# Notebook: redesigning a minibinder against molybdopterin synthase catalytic subunit

The target is the bacterial molybdopterin synthase catalytic subunit, possibly a single domain of it.

Target sequence: MSPPPPNEPSDEDRPEPYCRLYDSPLSLQEVIDQVSGPDHPGQGAVATFTGIVRDHNLGKAVTRLEYQAYPKMVLSTLGKIIRGIEADIPGARVAITHREGVLGVGDLAVVIAASAPHRAEAFEACRRAIEELKREVPIWKKEVSPEGEEWLGMRP

Starting binder, the first incumbent: NNEDDELITVDATIGGKDVILTIEVKDGESIEDALFKVYEEYDLSPEEIFNIMMKLSKMGYLKFN

Here is the predicted structure of the unmutated complex.
Amino acid sequence: MSPPPPNEPSDEDRPEPYCRLYDSPLSLQEVIDQVSGPDHPGQGAVATFTGIVRDHNLGKAVTRLEYQAYPKMVLSTLGKIIRGIEADIPGARVAITHREGVLGVGDLAVVIAASAPHRAEAFEACRRAIEELKREVPIWKKEVSPEGEEWLGMRP
Amino acid sequence: NNEDDELITVDATIGGKDVILTIEVKDGESIEDALFKVYEEYDLSPEEIFNIMMKLSKMGYLKFN
Repeated sequence: MSPPPPNEPSDEDRPEPYCRLYDSPLSLQEVIDQVSGPDHPGQGAVATFTGIVRDHNLGKAVTRLEYQAYPKMVLSTLGKIIRGIEADIPGARVAITHREGVLGVGDLAVVIAASAPHRAEAFEACRRAIEELKREVPIWKKEVSPEGEEWLGMRP
Repeated sequence: NNEDDELITVDATIGGKDVILTIEVKDGESIEDALFKVYEEYDLSPEEIFNIMMKLSKMGYLKFN
């Protein structure tokens, strides 16, 4: 029995980023489970972010919002975000799930968990994840009314 | 001659510069998959890809749901 020879870093040497796009309710526990627990024994802290749909941020008499995404673009970009954070922040692990489709007030639009050996790195990883997601991930809002559909552009 | 491939040209702004973007849609390839390649190749921002997709929709090349 012999170990495989050392290689330069590759995808097979790294855990695949955990990122998912759902058209159903998100679970905070799902993302926590991906970055903590017995499979991650060196992680002493977890920080989380939950993005929740609010009614008064819309400013309009709109009853429903629809988030549109092209899954390949979203998942590729989420994966790049996770890899970049884990490369830059020692010991950090990040998991991200995002909602698509029709959302109402109180629905979870995005859930993030970030773990690390210590709390400072966990908070920084989580903060970077949501900030980079909002800046880089191509998810846009479509207003749906009885008279038709109108694109509102990227979320602010 | 690329009879089976389609070339689609669109005016775009990439990296703050106005360019004429050529999107090659190979035989049997969806416009969405061709756009994904462009998205990755040019490292497009969400605004850049959104604007390209809206223009393609107005030109009749895709439906933007």

Every structure, contact and change in binding described here was computed from models, not measured, so each effect should be read as a prediction.

Round 1. Three mutations were made to the starting design: F36Q + M53Y + L62I. In helix 1, the binder's F36 lay against the target's K72, M73 and S76. In helix 2, M53 rested on the target's W140, while L62, in the C-terminal loop, had no steady contact. The triple mutant is expected to be a much weaker binder, so the incumbent stayed. The model found no trustworthy placement for it, leaving no new contacts to read. One plausible reason is that Q36 gave up a broad aromatic surface for a polar side chain, but the mutations were not separated.

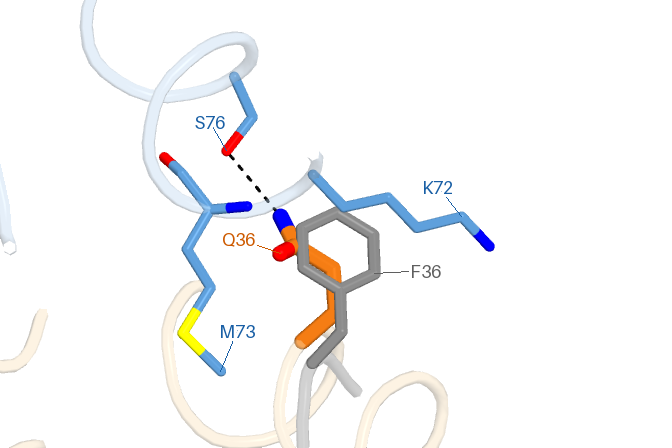
Close-up of F36Q, with the old side chain in gray, the new one in orange and the target's K72, M73 and S76 in blue. In every panel, a dashed line is a polar contact in that particular model; the description keeps to bonds found in a majority of the models.

Round 2. The next pair was E32P + M54G. E32, in helix 1, touched the target's Y70; M54, in helix 2, had no steady partner. Predicted affinity decreased greatly, and neither mutation was kept. P32 still met Y70, and G54 made only slight contact with W140. Elsewhere, L35 gained M73 and F50 gained M154, while P46 lost V137 and P138. Proline and glycine often disturb helices, which may matter more here than the contact at position 32.

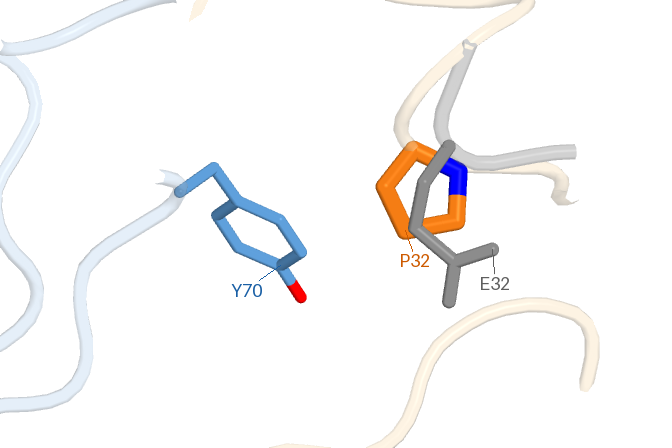
Close-up of E32P beside the target's Y70.

Round 3. N2D + N65H changed the two ends of the binder. N2 touched nothing steadily, whereas the backbone of N65 hydrogen-bonded to the target's K142. Predicted affinity was essentially unchanged, and the incumbent was retained. D2 still had no partner, and the backbone of H65 now bonded to Q68 instead of K142. Trading one backbone hydrogen bond for another probably left little net effect.

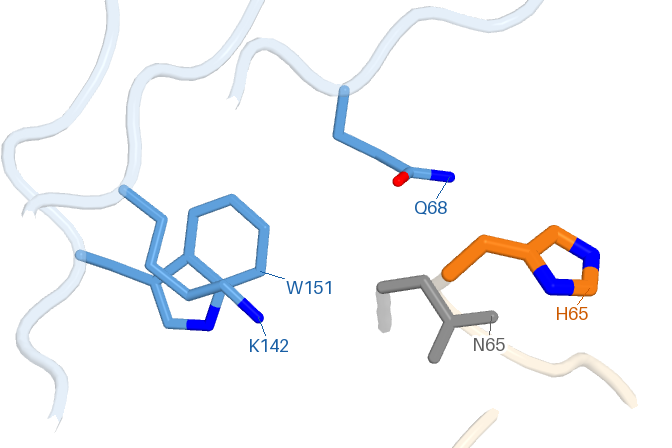
Close-up of N65H with the target's Q68, K142 and W151.

Round 4. Both mutations in E47D + M53L fell in helix 2. E47 had no steady contact, and M53 sat against the target's W140. The pair is expected to bind about as well as the incumbent, which therefore remained in place. D47 now touched M154, and L53 reached Y70 as well as W140, but P46 lost its contact with V137. The gains and the loss may have roughly cancelled.

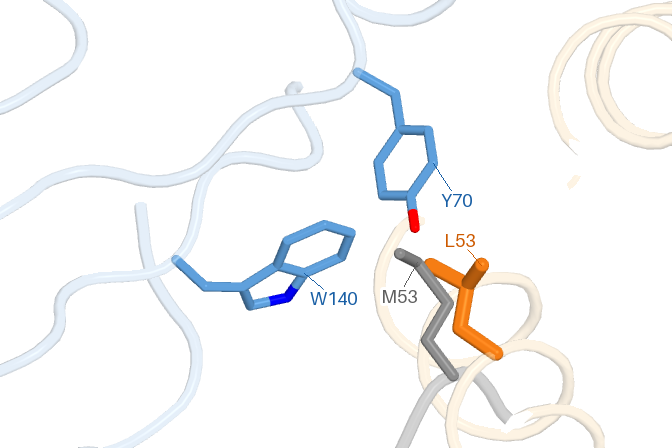
Close-up of M53L with the target's Y70 and W140.

Round 5. P46T + F64V trimmed two nonpolar side chains. P46, in helix 2, touched the target's E136, V137, P138 and M154; F64, in the C-terminal loop, lay on W140. Together the mutations are expected to hurt, and they were dropped. T46 kept only P138, and V64 shifted to W151, although F50 gained M154. Smaller or more polar side chains probably covered this surface less well.

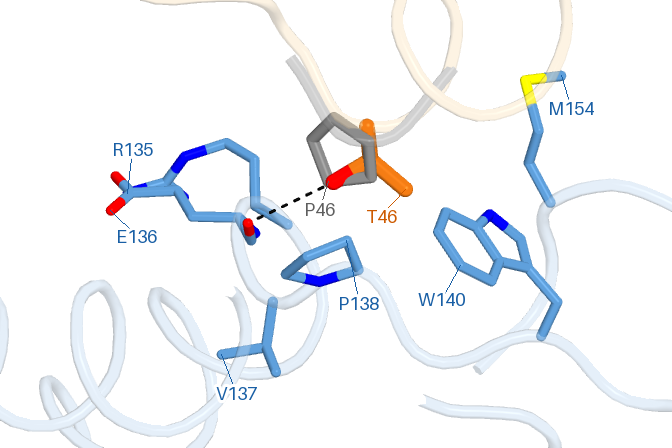
Close-up of P46T with the target's R135, E136, V137, P138, W140 and M154.

Round 6. L35F + Y39H altered helix 1. L35 only grazed the target's M73, while Y39 touched M73 and P138 and hydrogen-bonded to T77. The double mutant is expected to be a far weaker binder, and the incumbent was unchanged. No reliable pose emerged, so the new contacts are unknown. Histidine offers less nonpolar surface than tyrosine, and phenylalanine is bulkier than leucine; either change could be at fault.

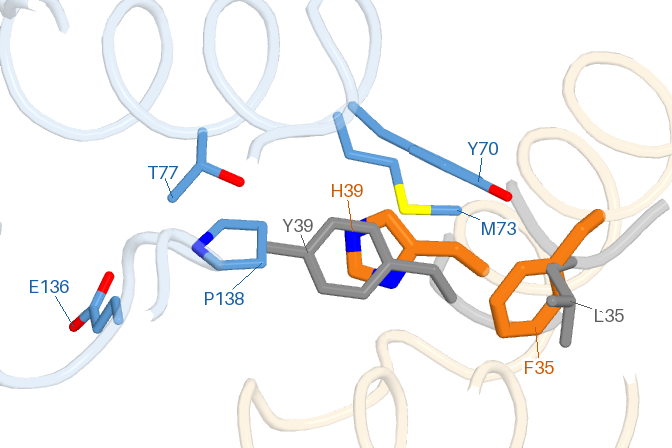
Close-up of Y39H and L35F with the target's Y70, M73, T77, E136 and P138.

Round 7. F50Y + N65H paired a helix 2 mutation with one already seen in round 3. F50 contacted the target's W140 and G153, and the backbone of N65 bonded to K142. This pair is expected to be a stronger binder than the incumbent, and both mutations were carried forward. Y50 kept W140 and G153 and added M154; H65 used its backbone to bond to Q68 and also touched W151. Since N65H brought no predicted gain alongside N2D, F50Y may have contributed much of this one, perhaps because tyrosine keeps the aromatic ring while adding a polar group.

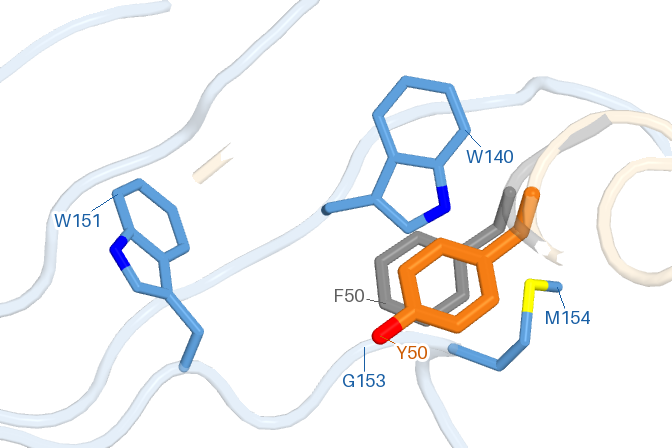
Close-up of F50Y with the target's W140, W151, G153 and M154.

Round 8. E40A + Y50H was tried on the new incumbent. E40, in helix 1, hydrogen-bonded to the target's S76 and formed a salt bridge with K80, while Y50 touched W140, G153 and M154. Predicted affinity decreased sharply, so E40 and Y50 were kept. A40 had no steady contact. H50 held W140, now with a hydrogen bond, and M154, but lost G153. D43 picked up a salt bridge with K80, which evidently did not make up the difference. Losing the charge at position 40 is a likely contributor, as is the smaller ring at 50.

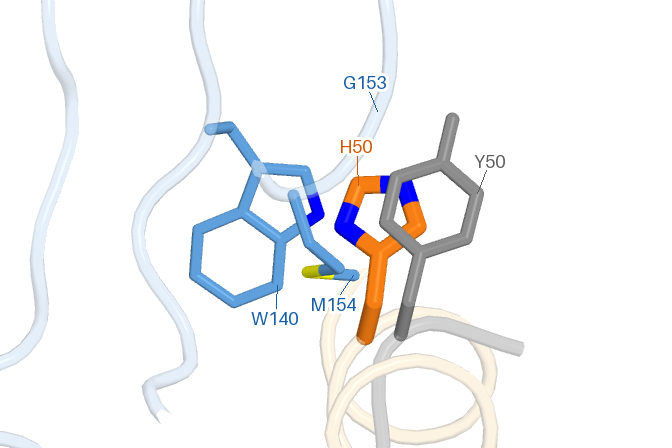
Close-up of Y50H with the target's W140, G153 and M154.

Round 9. Y39F + E40Q + I49V made three conservative-looking swaps. Y39 touched the target's M73 and P138 and hydrogen-bonded to T77; E40 bonded to S76 and K80; I49, in helix 2, lay against M73 and W140. The trio is expected to hurt badly, and the incumbent stood. The model could not place the complex with confidence. F39 lacks the hydroxyl and Q40 lacks the negative charge, so lost polar pairing is a reasonable suspicion, though V49 cannot be excluded.

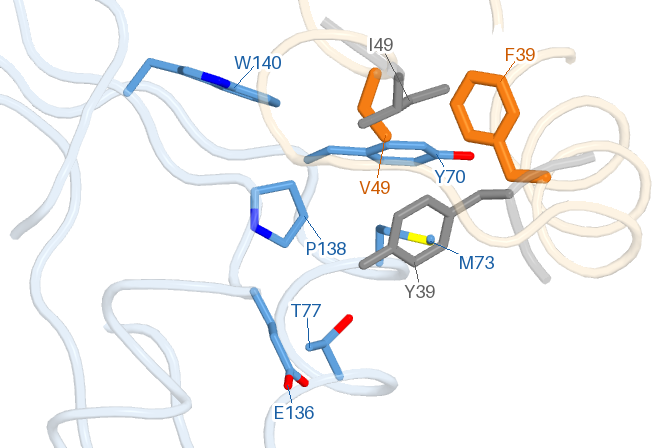
Close-up of Y39F and I49V with the target's Y70, M73, T77, E136, P138 and W140.

Round 10. F36H + P46M touched both helices. F36 covered the target's K72, M73 and S76, and P46 met E136, V137, P138 and M154. The result is expected to be a much weaker binder, and neither mutation was adopted. Again there was no dependable pose to interpret. H36 is more polar than phenylalanine, which may suit this patch poorly, but M46 could share the blame.

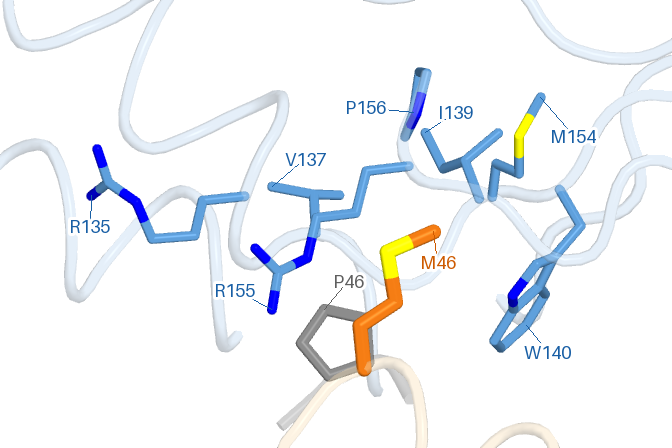
Close-up of P46M with the target's R135, V137, I139, W140, M154, R155 and P156.

Round 11. E47D + M53L returned, this time on the incumbent carrying Y50 and H65. In this setting E47 touched the target's M154 and M53 touched Y70. Now the pair is expected to help, and both mutations joined the incumbent. D47 formed a salt bridge with R155, L53 contacted both Y70 and W140, and P46 gained R155. The new opposite-charge pairing, absent in round 4, may explain why the same mutations fared differently.

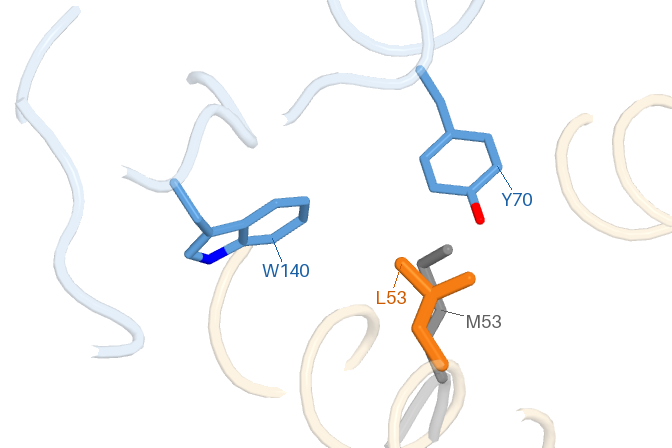
Close-up of M53L, on the updated design, with the target's Y70 and W140.

Round 12. E41K + D43N removed negative charge near the end of helix 1 and in the loop after it. E41 had no steady target contact, and D43 made only marginal contact with the target's K80. Predicted affinity held level, and the incumbent was left alone. K41 still touched nothing, and N43 stayed just as marginal. With so little contact before or after, a small effect is unsurprising.

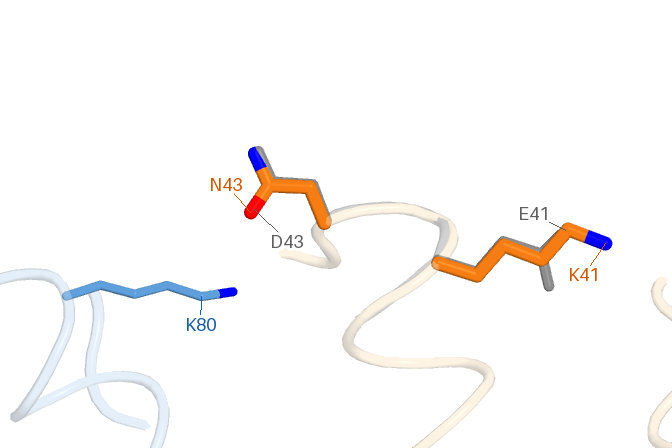
Close-up of D43N and E41K with the target's K80.

Round 13. E3P + L62I + K63P changed loop positions near both ends of the binder. E3 had no steady contact, while L62 and K63 each brushed the target's Y70. The triple mutant is expected to bind more strongly, and all three mutations were carried forward. P3 still touched nothing, I62 kept its light contact with Y70, and P63 lost its own. These contacts do not explain the gain, and no single mutation can be credited.

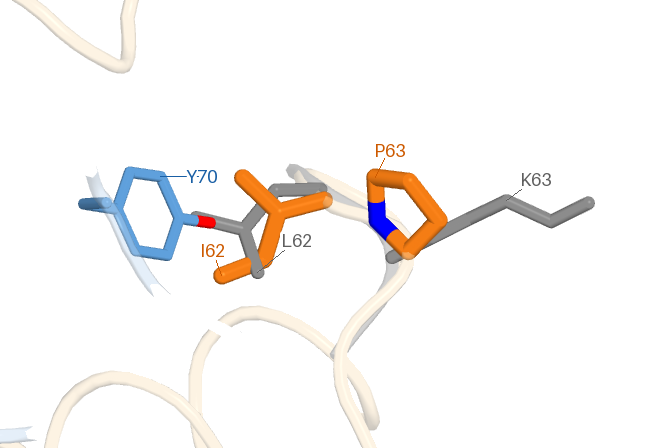
Close-up of L62I and K63P with the target's Y70.

Round 14. P46G + L53F was made in helix 2. P46 contacted the target's E136 and R155, and L53 contacted Y70 and W140. Predicted affinity fell steeply, and the incumbent kept P46 and L53. G46 retained only faint contact with E136 and M154, and D47 lost its salt bridge with R155. F53 actually added M73 to Y70 and W140, so extra contact there did not rescue the design. The missing side chain at 46 is one likely cause, though the bulk of F53 may also have interfered.

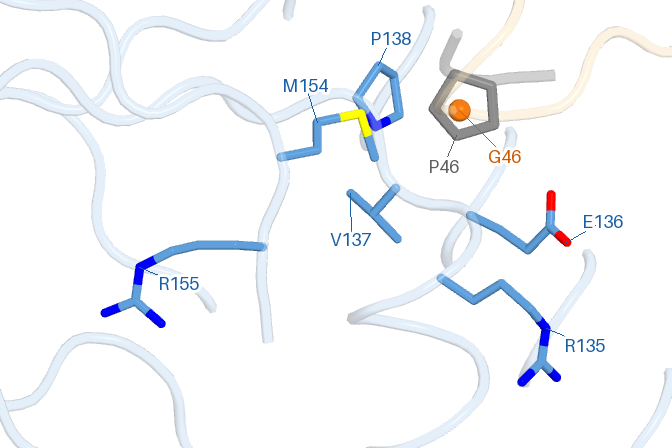
Close-up of P46G with the target's R135, E136, V137, P138, M154 and R155.

Round 15. E40D + H65Q kept the charge at one site and a polar side chain at the other. E40 hydrogen-bonded to the target's S76 and salt-bridged K80; H65 bonded through its backbone to Q68 and touched W151. The pair is expected to be a weaker binder and was set aside. D40 kept K80 but lost S76. Q65 kept both partners and added a hydrogen bond to W151, while Y50 lost G153. Aspartate's shorter side chain may be unable to serve both partners at position 40.

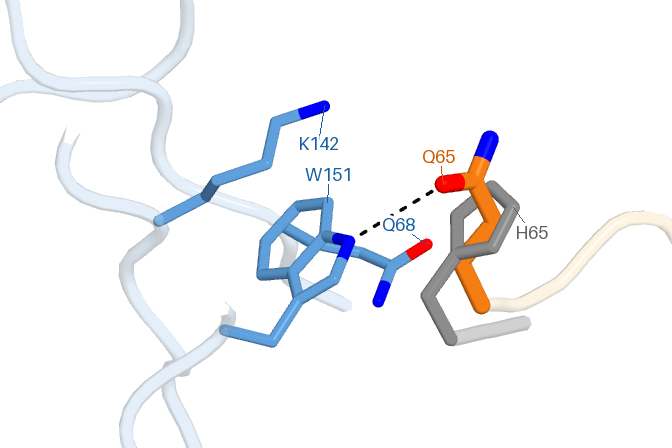
Close-up of H65Q with the target's Q68, K142 and W151.

Round 16. F36Q + E40K + H65L hit three contact positions. F36 covered the target's K72, M73 and S76, E40 paired with S76 and K80, and H65 met Q68 and W151. The combination is expected to hurt severely, and the incumbent did not change. No pose was reliable enough to give new contacts. K40 would bring positive charge towards the target's K80, a probable source of repulsion, while Q36 again replaced an aromatic ring with a polar chain.

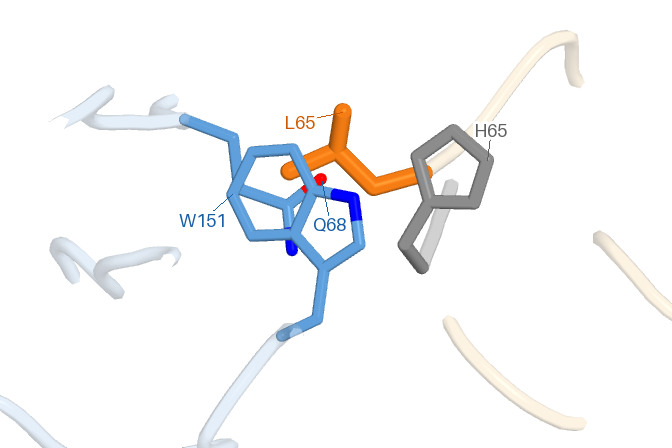
Close-up of H65L, laid onto the earlier design's pose, with the target's Q68 and W151.

Round 17. L35Y + H65E was the last pair. L35 lightly touched the target's Y70 and M73; H65 held Q68 through its backbone and lay on W151. Predicted affinity dropped heavily, and both mutations were rejected. Y35 made firmer contact with M73, and E65 hydrogen-bonded to W151 while still touching it, but the backbone bond to Q68 disappeared and Y50 lost G153. The lost bond is a plausible factor, though the larger side chain at 35 may matter too.

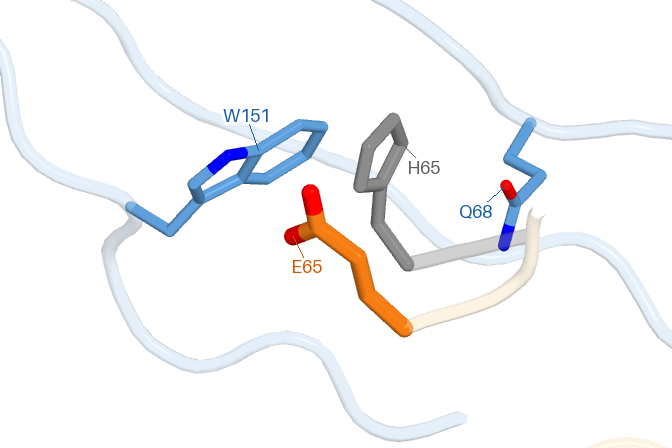
Close-up of H65E with the target's Q68 and W151.

The final design is therefore the incumbent from round 13, carrying E3P, E47D, F50Y, M53L, L62I, K63P and N65H. It is expected to be a far stronger binder than the starting design.

Final binder: NNPDDELITVDATIGGKDVILTIEVKDGESIEDALFKVYEEYDLSPDEIYNILMKLSKMGYIPFH

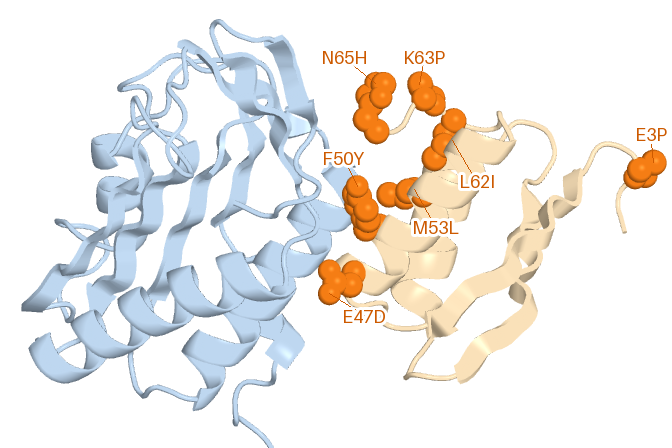
The whole final complex, with the target in pale blue, the binder in pale orange and the side chains that differ from the start as orange spheres.

## What this target wants from a binder

The predictions favor a helix 1 that combines nonpolar surface with well-placed charge. F36 covers the target's K72, M73 and S76, and every design with glutamine or histidine there was predicted to fare much worse, though always alongside other mutations. Y39 appears to need both its ring and its hydroxyl, since neither histidine nor phenylalanine was tolerated in the combinations tried. At position 40, glutamate is favored for pairing with S76 and K80; designs with alanine, glutamine, aspartate or lysine were all predicted to be weaker. D33 also pairs with K72, but it was never varied. Larger aromatics at L35 and proline at E32 are best avoided on this evidence.

In helix 2, the predictions favor P46, with threonine, methionine and glycine all appearing in weaker designs. Y50 suits the surface around W140 and G153, and leucine at 53 suits Y70 and W140, whereas designs with tyrosine or phenylalanine at 53 did poorly. D47 can pair with R155, but its benefit came together with M53L and only after the round 7 mutations. I49 fits against M73 and W140; its one replacement, valine, was never tested alone.

At the C-terminal end, F64 offers aromatic surface to Q68, Y70 and W140, and its swap to valine came in a weaker design. H65 is the favored choice beside Q68 and W151 over glutamine, leucine or glutamate, although those too were tested only in company. The loop mutations E3P, L62I and K63P helped as a set for reasons the contacts do not show. Overall, the predictions favor aromatic and nonpolar side chains against M73, Y70 and W140, negative charge facing K72, K80 and R155, and caution with polar swaps, added bulk or lost side chains at positions already in contact.